# Reshaping a nanobody against chloroplast initiation factor IF-1

The starting nanobody rests against a hydrophobic patch on chloroplastic translation initiation factor IF-1. Its three binding loops (CDRs) and nearby framework contact the target's Leu7, Leu28, Leu58, Leu60, Tyr61 and Leu63, with hydrogen bonds to target Asn29, Glu31 and the Leu60 backbone.

Target: MKKKSRLILEGIVTQCLSNGLFRVKLKLNDELIIAYLSGKIRQNFIRIIVGDKVDVELSLYDLTRGRIIHRYRSQNKNS

Starting nanobody: QVQLQESGGGLVQAGGSLRLSCAASGNLASIAIVGWYRQAPGKEREFVAAIAITGITDYADSVKGRFTISRDNAKNTVYLQMNSLKPEDTAVYYCASTGLGYWGQGTQVTVSS

In silico complex, binder last:
Amino acid sequence: MKKKSRLILEGIVTQCLSNGLFRVKLKLNDELIIAYLSGKIRQNFIRIIVGDKVDVELSLYDLTRGRIIHRYRSQNKNS
Amino acid sequence: QVQLQESGGGLVQAGGSLRLSCAASGNLASIAIVGWYRQAPGKEREFVAAIAITGITDYADSVKGRFTISRDNAKNTVYLQMNSLKPEDTAVYYCASTGLGYWGQGTQVTVSS
């Protein structure tokens, strides 16, 4: 059985910072963290803006920054 | 601003045990990850163990099976239970958290052979 080795938490981008960094509010506990884009997000040309729902990978080894690994798409409603 | 205070270090014989405490001045439940790190003289600081608010834990390979990290949100404290201590575990132990940009004073652990 595979051991879980990654901590991935949902959050909302609250601020775009300089240097390709973002402030993200984690859904679970409202903590504000600083995160950068994963290489896959950048390679796929996914733009991140304030208000986007994202998955952030947090490192248990380096607590200073998280990594945005997924952006949830808004779905169109009939309004 | 959240402050972390380490305690529980001391001198112990090889094979012995110690429990370290990391007391938070603020609400521990608002902190996604708390971890323990250590630094021996002349060496770089290294990861020891961490616990996430979700309950997920991880350990450095050198301490797996001997150390156990836990958190008690009601007491705003994270614990590191260190069993089967070895001389190479001798170091200053620091706790740190997500959202903090500084290290505390640490607590000295010395394991004699």

Every structure and binding change here comes from computation, unconfirmed by measurement. Numbering is sequential along each chain, and target residues are labelled as such. Each trial alters the current lead, initially the starting nanobody.

## Trial 1: p.Ala29Tyr and p.Gly99His

Ala29 in CDR1 grazes target Asn29, and Gly99 in CDR3 brushes target Glu31 and Leu63. With these swaps, the binder is a predicted hit comparable to the current lead, which stays. Tyr29's backbone bonds to target Asn29, and His99 to target Glu31 and the Leu32 backbone. Thr98 loses target Leu63, perhaps offsetting the gains.

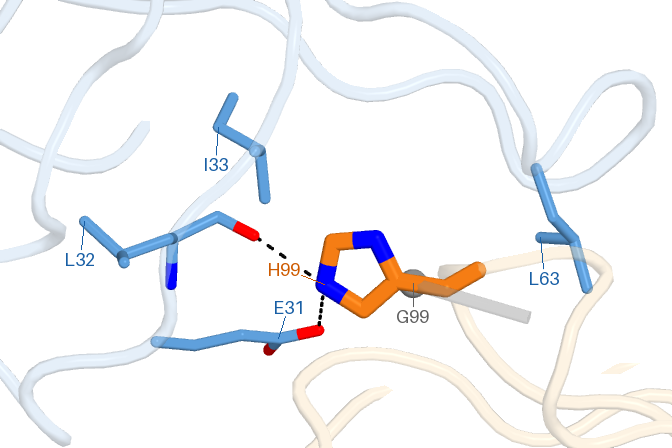
The p.Gly99His swap (old side chain gray, new orange) beside target Glu31, Leu32 and Leu63 (blue). These views use one predicted model apiece and draw its polar contacts as dashes; some don't hold up in repeat predictions, and the text doesn't count them.

## Trial 2: p.Ile31His and p.Ala50Trp

Ile31 skims target Asn29 and Glu31, while Ala50 in CDR2 sits against target Leu60. The pair is flagged as probably looser in the model. No reliable binding arrangement emerges; tryptophan may overfill alanine's space.

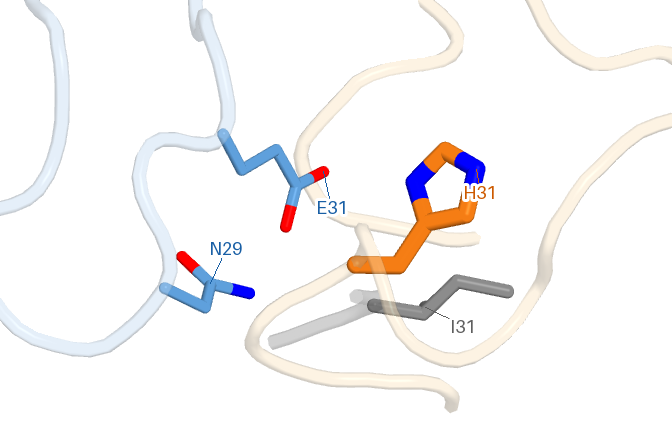
The p.Ile31His swap with target Asn29 and Glu31.

## Trial 3: p.Ala52Met and p.Ile53Leu

In CDR2, Ala52 contacts target Leu7, and Ile53 meets target Leu28 and Asn29. These swaps are predicted to be detrimental to binding. The binder's placement becomes uncertain. Both positions stay hydrophobic, so size or shape may be the problem.

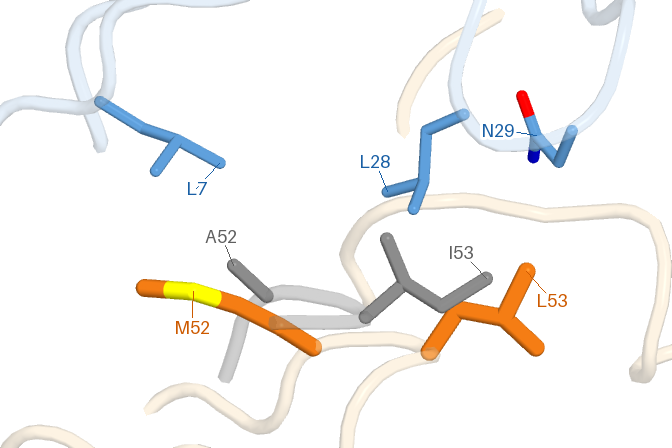
The p.Ala52Met and p.Ile53Leu swaps with target Leu7, Leu28 and Asn29.

## Trial 4: p.Ile33Gln and p.Gly99Glu

Ile33 nestles among target Leu7, Leu58 and Leu63, and Gly99 lies near target Glu31. Following these swaps, the binder is expected to bind less tightly. Its position is unresolved, but a polar amide among leucines and an acid beside another acid are both plausible costs.

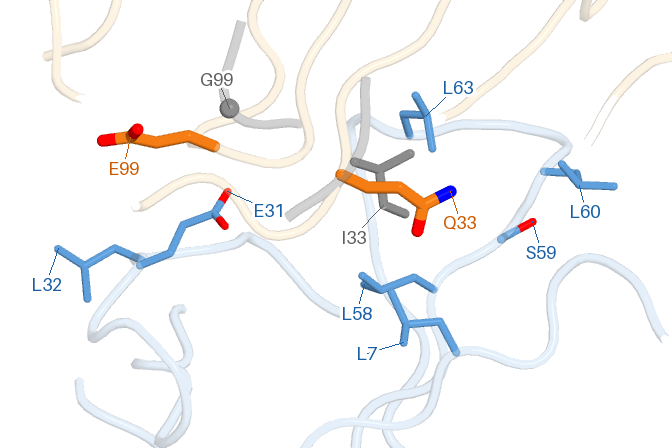
The p.Ile33Gln and p.Gly99Glu swaps with target Leu7, Glu31, Leu58 and Leu63.

## Trial 5: p.Ser97Leu and p.Thr98Tyr

Ser97 grazes target Leu63, while Thr98 presses against it and hydrogen-bonds to target Glu31. With both enlarged, predicted affinity decreases. No dependable complex forms, leaving it unclear which swap is responsible.

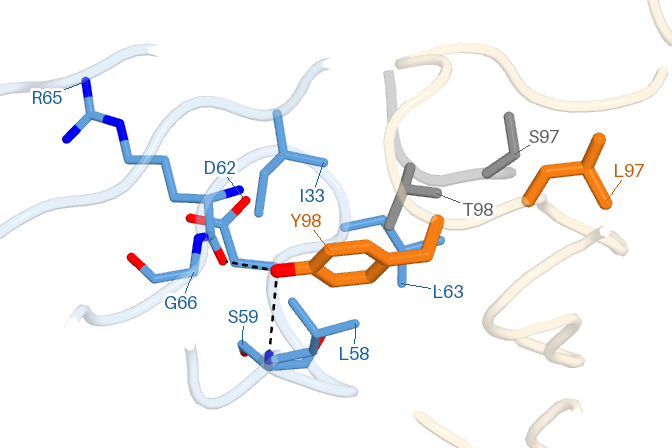
The p.Ser97Leu and p.Thr98Tyr swaps with target Ile33, Leu58, Leu63 and Arg65.

## Trial 6: p.Thr57Pro and p.Asp58Glu

Thr57 brushes target Leu60, and Asp58 leans on it. With these swaps included, the binder should underperform the current lead in predicted binding. The model cannot place it confidently; proline, lacking a backbone NH, may disturb this strand.

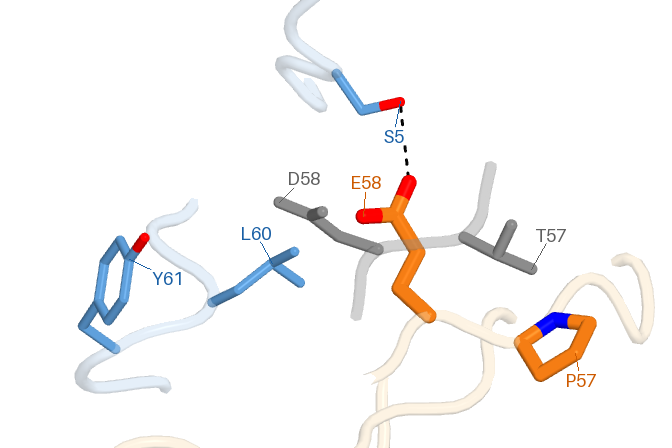
The p.Thr57Pro and p.Asp58Glu swaps with target Ser5, Leu60 and Tyr61.

## Trial 7: p.Ala32Trp and p.Thr98Ile

Ala32's backbone and Thr98 both hydrogen-bond to target Glu31. This variant is a weaker predicted hit than the current lead. No convincing fit appears, possibly because tryptophan crowds CDR1 against the target.

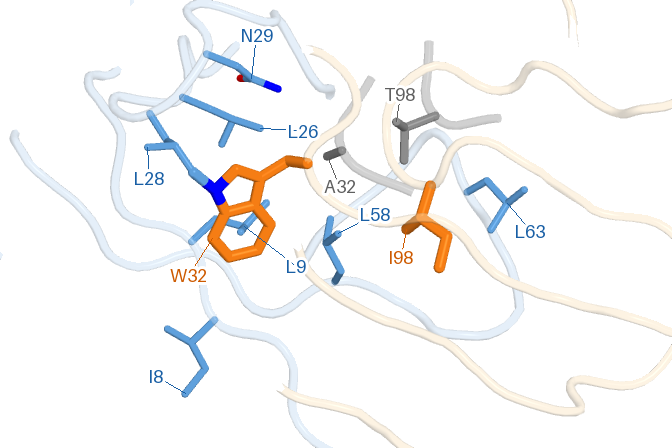
The p.Ala32Trp and p.Thr98Ile swaps with target Leu9, Leu28, Asn29 and Leu63.

## Trial 8: p.Ser30Asn and p.Thr57Ile

Ser30 bonds through its backbone to target Asn29, and Thr57 only skims target Leu60. The model flags this pair as probably tighter, and it becomes the current lead. Asn30 keeps the same bond and Ile57 makes no lasting contact, so the contacts do not explain the gain.

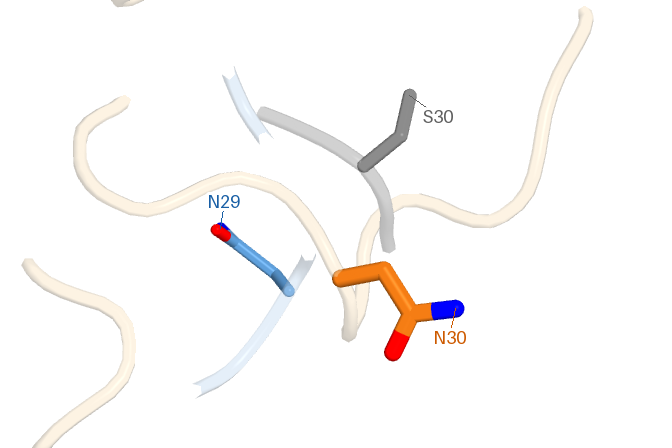
The p.Ser30Asn swap with target Asn29.

## Trial 9: p.Ala50Lys and p.Thr98Tyr

Ala50 lies against target Leu60, and Thr98 bridges target Glu31 and Leu63. The swaps are predicted to be severely detrimental, with no trustworthy placement. Burying lysine's charge beside a leucine is a likely penalty, though tyrosine may contribute.

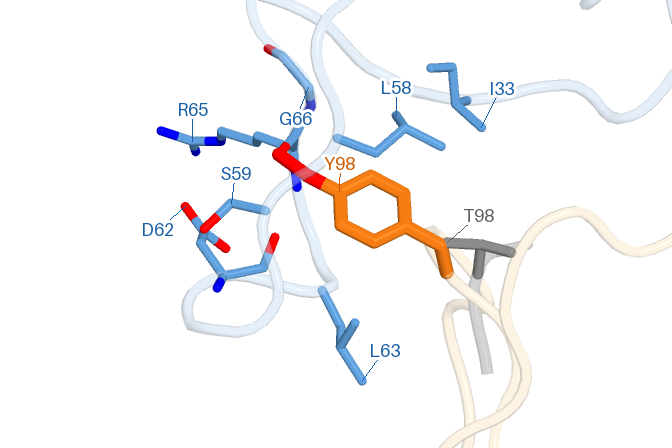
The p.Thr98Tyr swap with target Ile33, Leu58, Leu63 and Arg65.

## Trial 10: p.Ala52Tyr and p.Ser97Val

Ala52 touches target Leu7, and Ser97 brushes target Leu63. After these swaps, the binder is expected to hold less tightly. Tyr52 reaches target Leu7 and Leu60, but Ala50 and Thr54 lose their contacts with that pair, suggesting the ring displaces its neighbours. Val97 remains marginal.

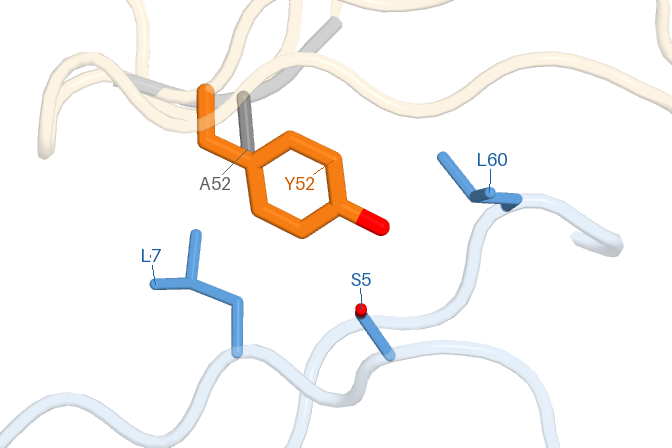
The p.Ala52Tyr swap with target Ser5, Leu7 and Leu60.

## Trial 11: p.Ala29Leu, p.Ile56Glu and p.Asp58Trp

Ala29 has no stable contact, Ile56 skims target Ser5, Arg6, Leu7 and Leu60, and Asp58 now only grazes target Leu60. With all three swapped, predicted affinity holds, and the current lead stays. Leu29's backbone bonds to target Asn29, while Trp58 covers target Leu7 and Leu60 and bonds to the target's Lys4 backbone. Ala52 and Thr54 lose target Leu7, perhaps cancelling the benefit.

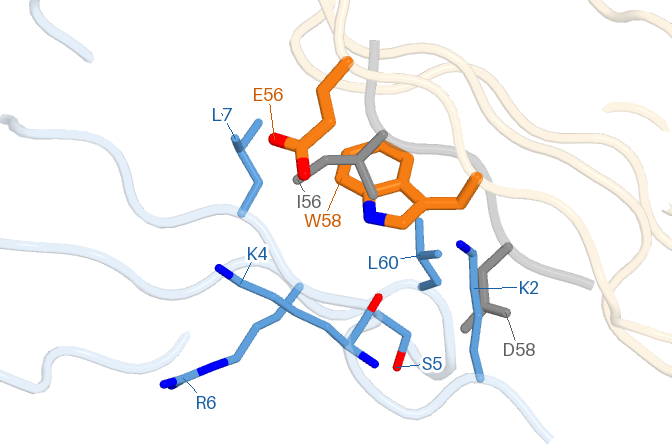
The p.Ile56Glu and p.Asp58Trp swaps with target Lys4, Leu7 and Leu60.

## Trial 12: p.Ile33Met and p.Thr98Asn

Ile33 contacts target Leu7, Leu58, Leu60 and Leu63, and Thr98 meets target Glu31 and Leu63. Carrying these swaps, the binder is predicted to fall far short of the current lead. No settled arrangement results; flexible methionine may fill the leucine cluster less well than branched isoleucine.

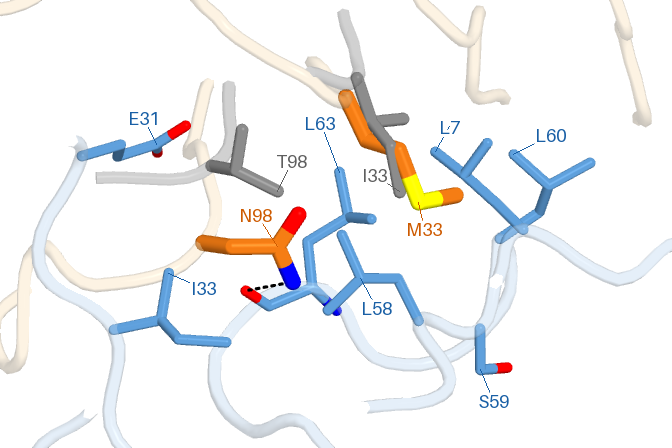
The p.Ile33Met and p.Thr98Asn swaps with target Leu7, Glu31, Leu58 and Leu63.

## Trial 13: p.Ile31Tyr and p.Thr54Met

Ile31 brushes target Asn29 and Glu31, and Thr54 rests on target Leu7. The variant is a weaker computed hit. Tyr31 lies against target Glu31, but Met54 and Ala52 both lose target Leu7, probably a poor trade.

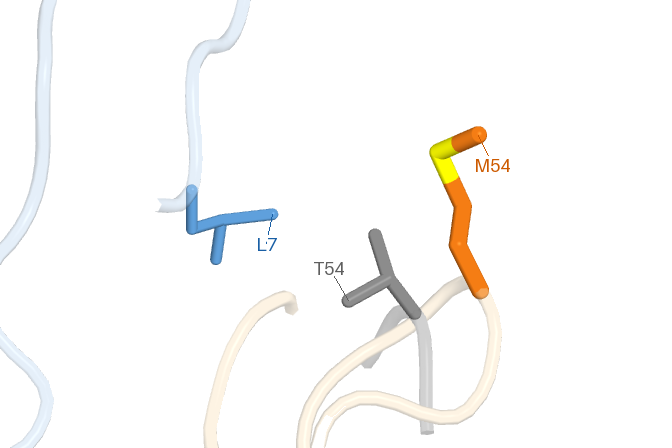
The p.Thr54Met swap with target Leu7.

## Trial 14: p.Ala29Gly, p.Asn30Arg and p.Thr98Ser

Ala29 lacks a steady partner, Asn30's backbone bonds to target Asn29, and Thr98 contacts target Glu31 and Leu63. The model flags this trio as probably looser. Arg30 adds a salt bridge to target Asp30, while Ser98 keeps target Glu31 but loses Leu63. The charge pair may not repay the lost packing and glycine's added flexibility.

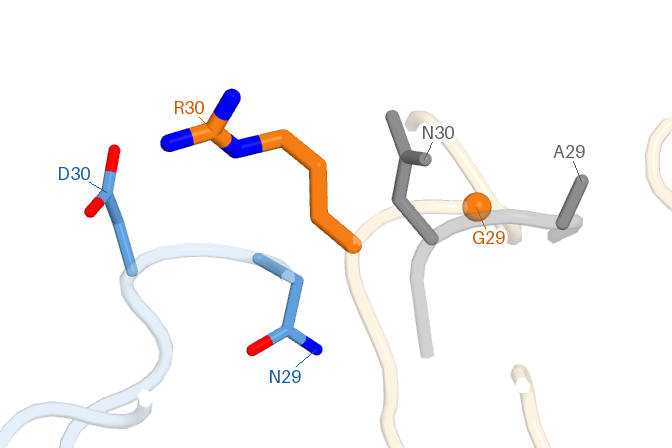
The p.Ala29Gly and p.Asn30Arg swaps with target Asn29 and Asp30.

## Trial 15: p.Ala52Val and p.Ile56Val

Ala52 meets target Leu7, and Ile56 hovers near target Ser5, Arg6, Leu7 and Leu60. These swaps are predicted to hinder binding. Val52 keeps target Leu7, Thr54 loses it, and Val56 makes no lasting contact. Even modest growth at 52 may crowd this region.

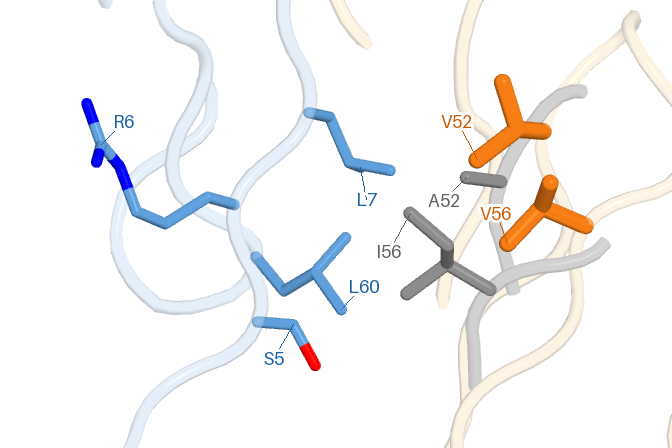
The p.Ala52Val and p.Ile56Val swaps with target Ser5, Arg6, Leu7 and Leu60.

## Trial 16: p.Ala29Leu, p.Asp58Trp and p.Ser97Gly

Ala29 has no regular contact, Asp58 grazes target Leu60, and Ser97 grazes target Leu63. Following these swaps, the binder is expected to bind more tightly and becomes the current lead. Trp58 spreads over target Ser5, Leu7 and Leu60, Leu29 takes over Asn30's bond to target Asn29, and Gly99 bonds backbone to backbone with target Leu63. Trial 11 shares the first two swaps, so keeping Ile56 or adding Gly97 probably makes the difference.

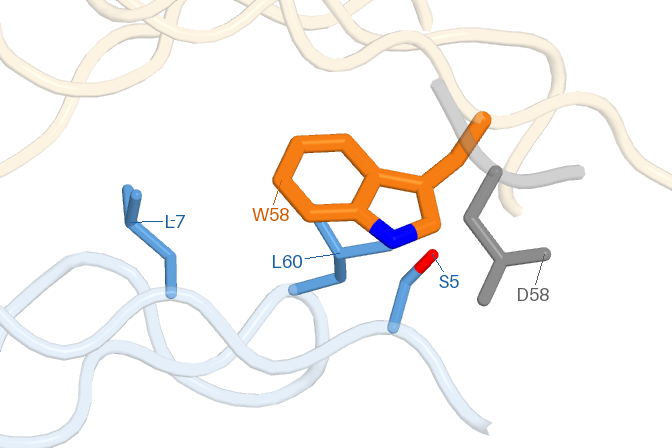
The p.Asp58Trp swap with target Ser5, Leu7 and Leu60.

## Trial 17: p.Gly97Met and p.Gly99Leu

Gly97 skims target Leu63, and Gly99 bonds to its backbone. As a result of these swaps, predicted affinity drops sharply. The binder finds no reliable position, perhaps because the added bulk prevents CDR3's close approach.

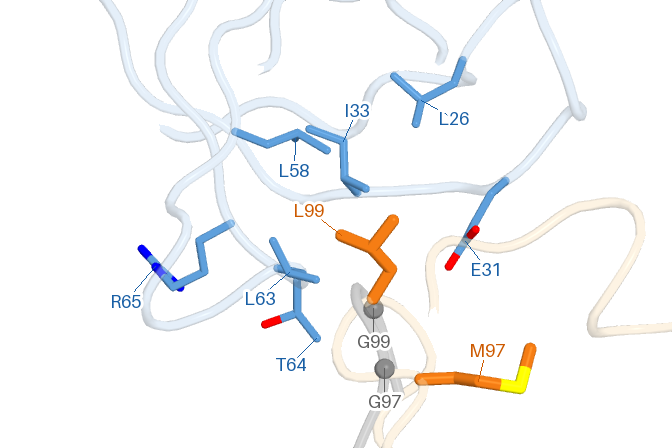
The p.Gly97Met and p.Gly99Leu swaps with target Glu31, Ile33 and Leu63.

## Trial 18: p.Thr98Phe and p.Gly101Tyr

Thr98 hydrogen-bonds to target Glu31, and Gly101 has no stable contact. With these swaps, the binder is predicted to outbind the current lead and replaces it. Phe98 gives up that bond to settle among target Ile33, Leu58, Leu63 and Arg65. Tyr101 meets target Thr64, and framework Trp103 gains target Leu63. Broader hydrophobic burial probably helps, though neither swap is isolated.

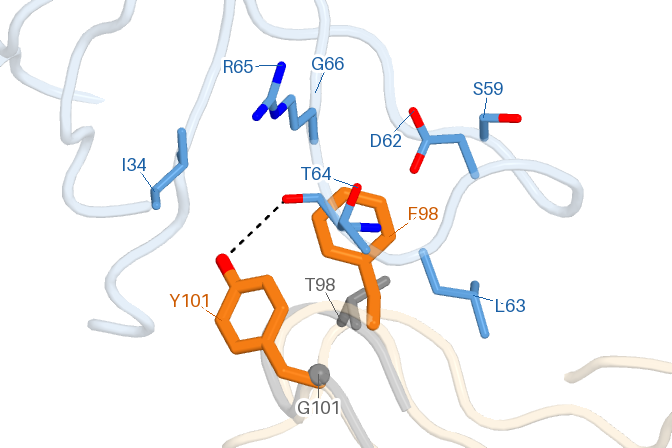
The p.Thr98Phe and p.Gly101Tyr swaps with target Leu63, Thr64 and Arg65.

## Trial 19: p.Ile31Met and p.Phe98Trp

Ile31 brushes target Asn29 and Glu31, and Phe98 sits among target Ile33, Leu58, Leu63 and Arg65. This variant is a far weaker predicted hit. Met31 stays peripheral, while Trp98 adds contacts, including bonds to the backbone of target Ser59 and Asp62. The binder's Ile33 loses target Leu58, hinting at crowding, but the contacts hardly explain so large a drop.

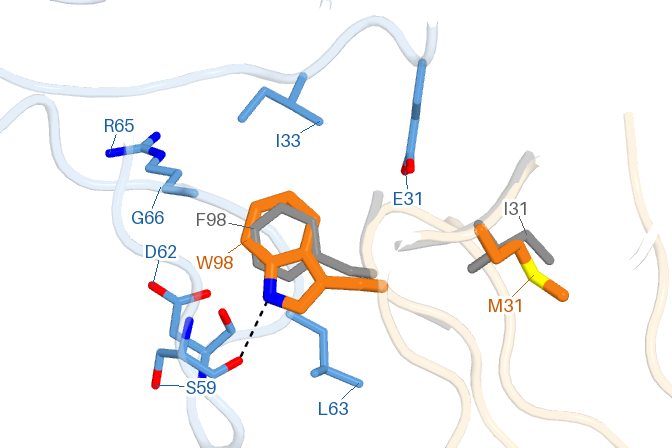
The p.Ile31Met and p.Phe98Trp swaps with target Glu31, Ile33, Ser59, Asp62 and Leu63.

## The resulting design

The best design, from trial 18, carries p.Ala29Leu, p.Ser30Asn, p.Thr57Ile, p.Asp58Trp, p.Ser97Gly, p.Thr98Phe and p.Gly101Tyr. It is predicted to bind far better than the starting nanobody, with a confidently modelled interface.

Final sequence: QVQLQESGGGLVQAGGSLRLSCAASGNLLNIAIVGWYRQAPGKEREFVAAIAITGIIWYADSVKGRFTISRDNAKNTVYLQMNSLKPEDTAVYYCAGFGLYYWGQGTQVTVSS

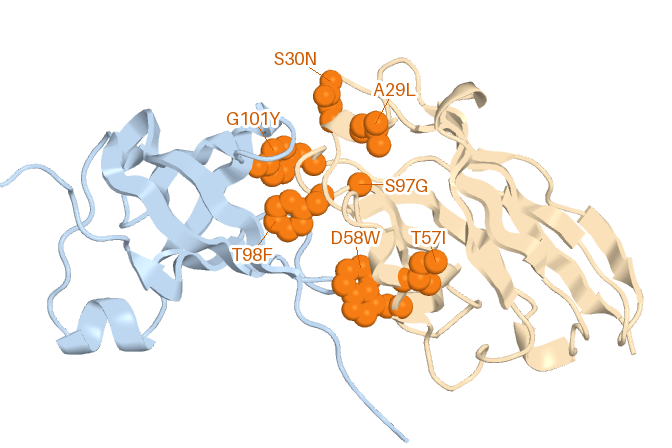
The final complex, with the target pale blue, the binder pale orange and changed side chains as orange spheres.

## What this target wants

The predictions favor hydrophobic coverage of the target's leucines. Ile33 sits centrally, Trp58 covers target Leu7 and Leu60, and Phe98 reaches target Ile33, Leu58 and Leu63. Ile53, Tyr101 and the framework aromatics Tyr37, Phe47 and Trp103 extend that surface.

They also favor small residues alongside: alanine at 32, 50 and 52, and glycine at 97 and 99, although a variant with histidine at 99 holds level early on. The backbones of binder residues 29, 32 and 99 supply hydrogen bonds to target Asn29, Glu31 and Leu63.

The predictions discourage replacing the binder's Ile31 or Ile33, enlarging 50 or 52, putting anything bigger than serine at 97, and using tyrosine or tryptophan at 98. Because the swaps are tested in groups, these preferences remain inferences, and extra contacts alone do not guarantee a better prediction.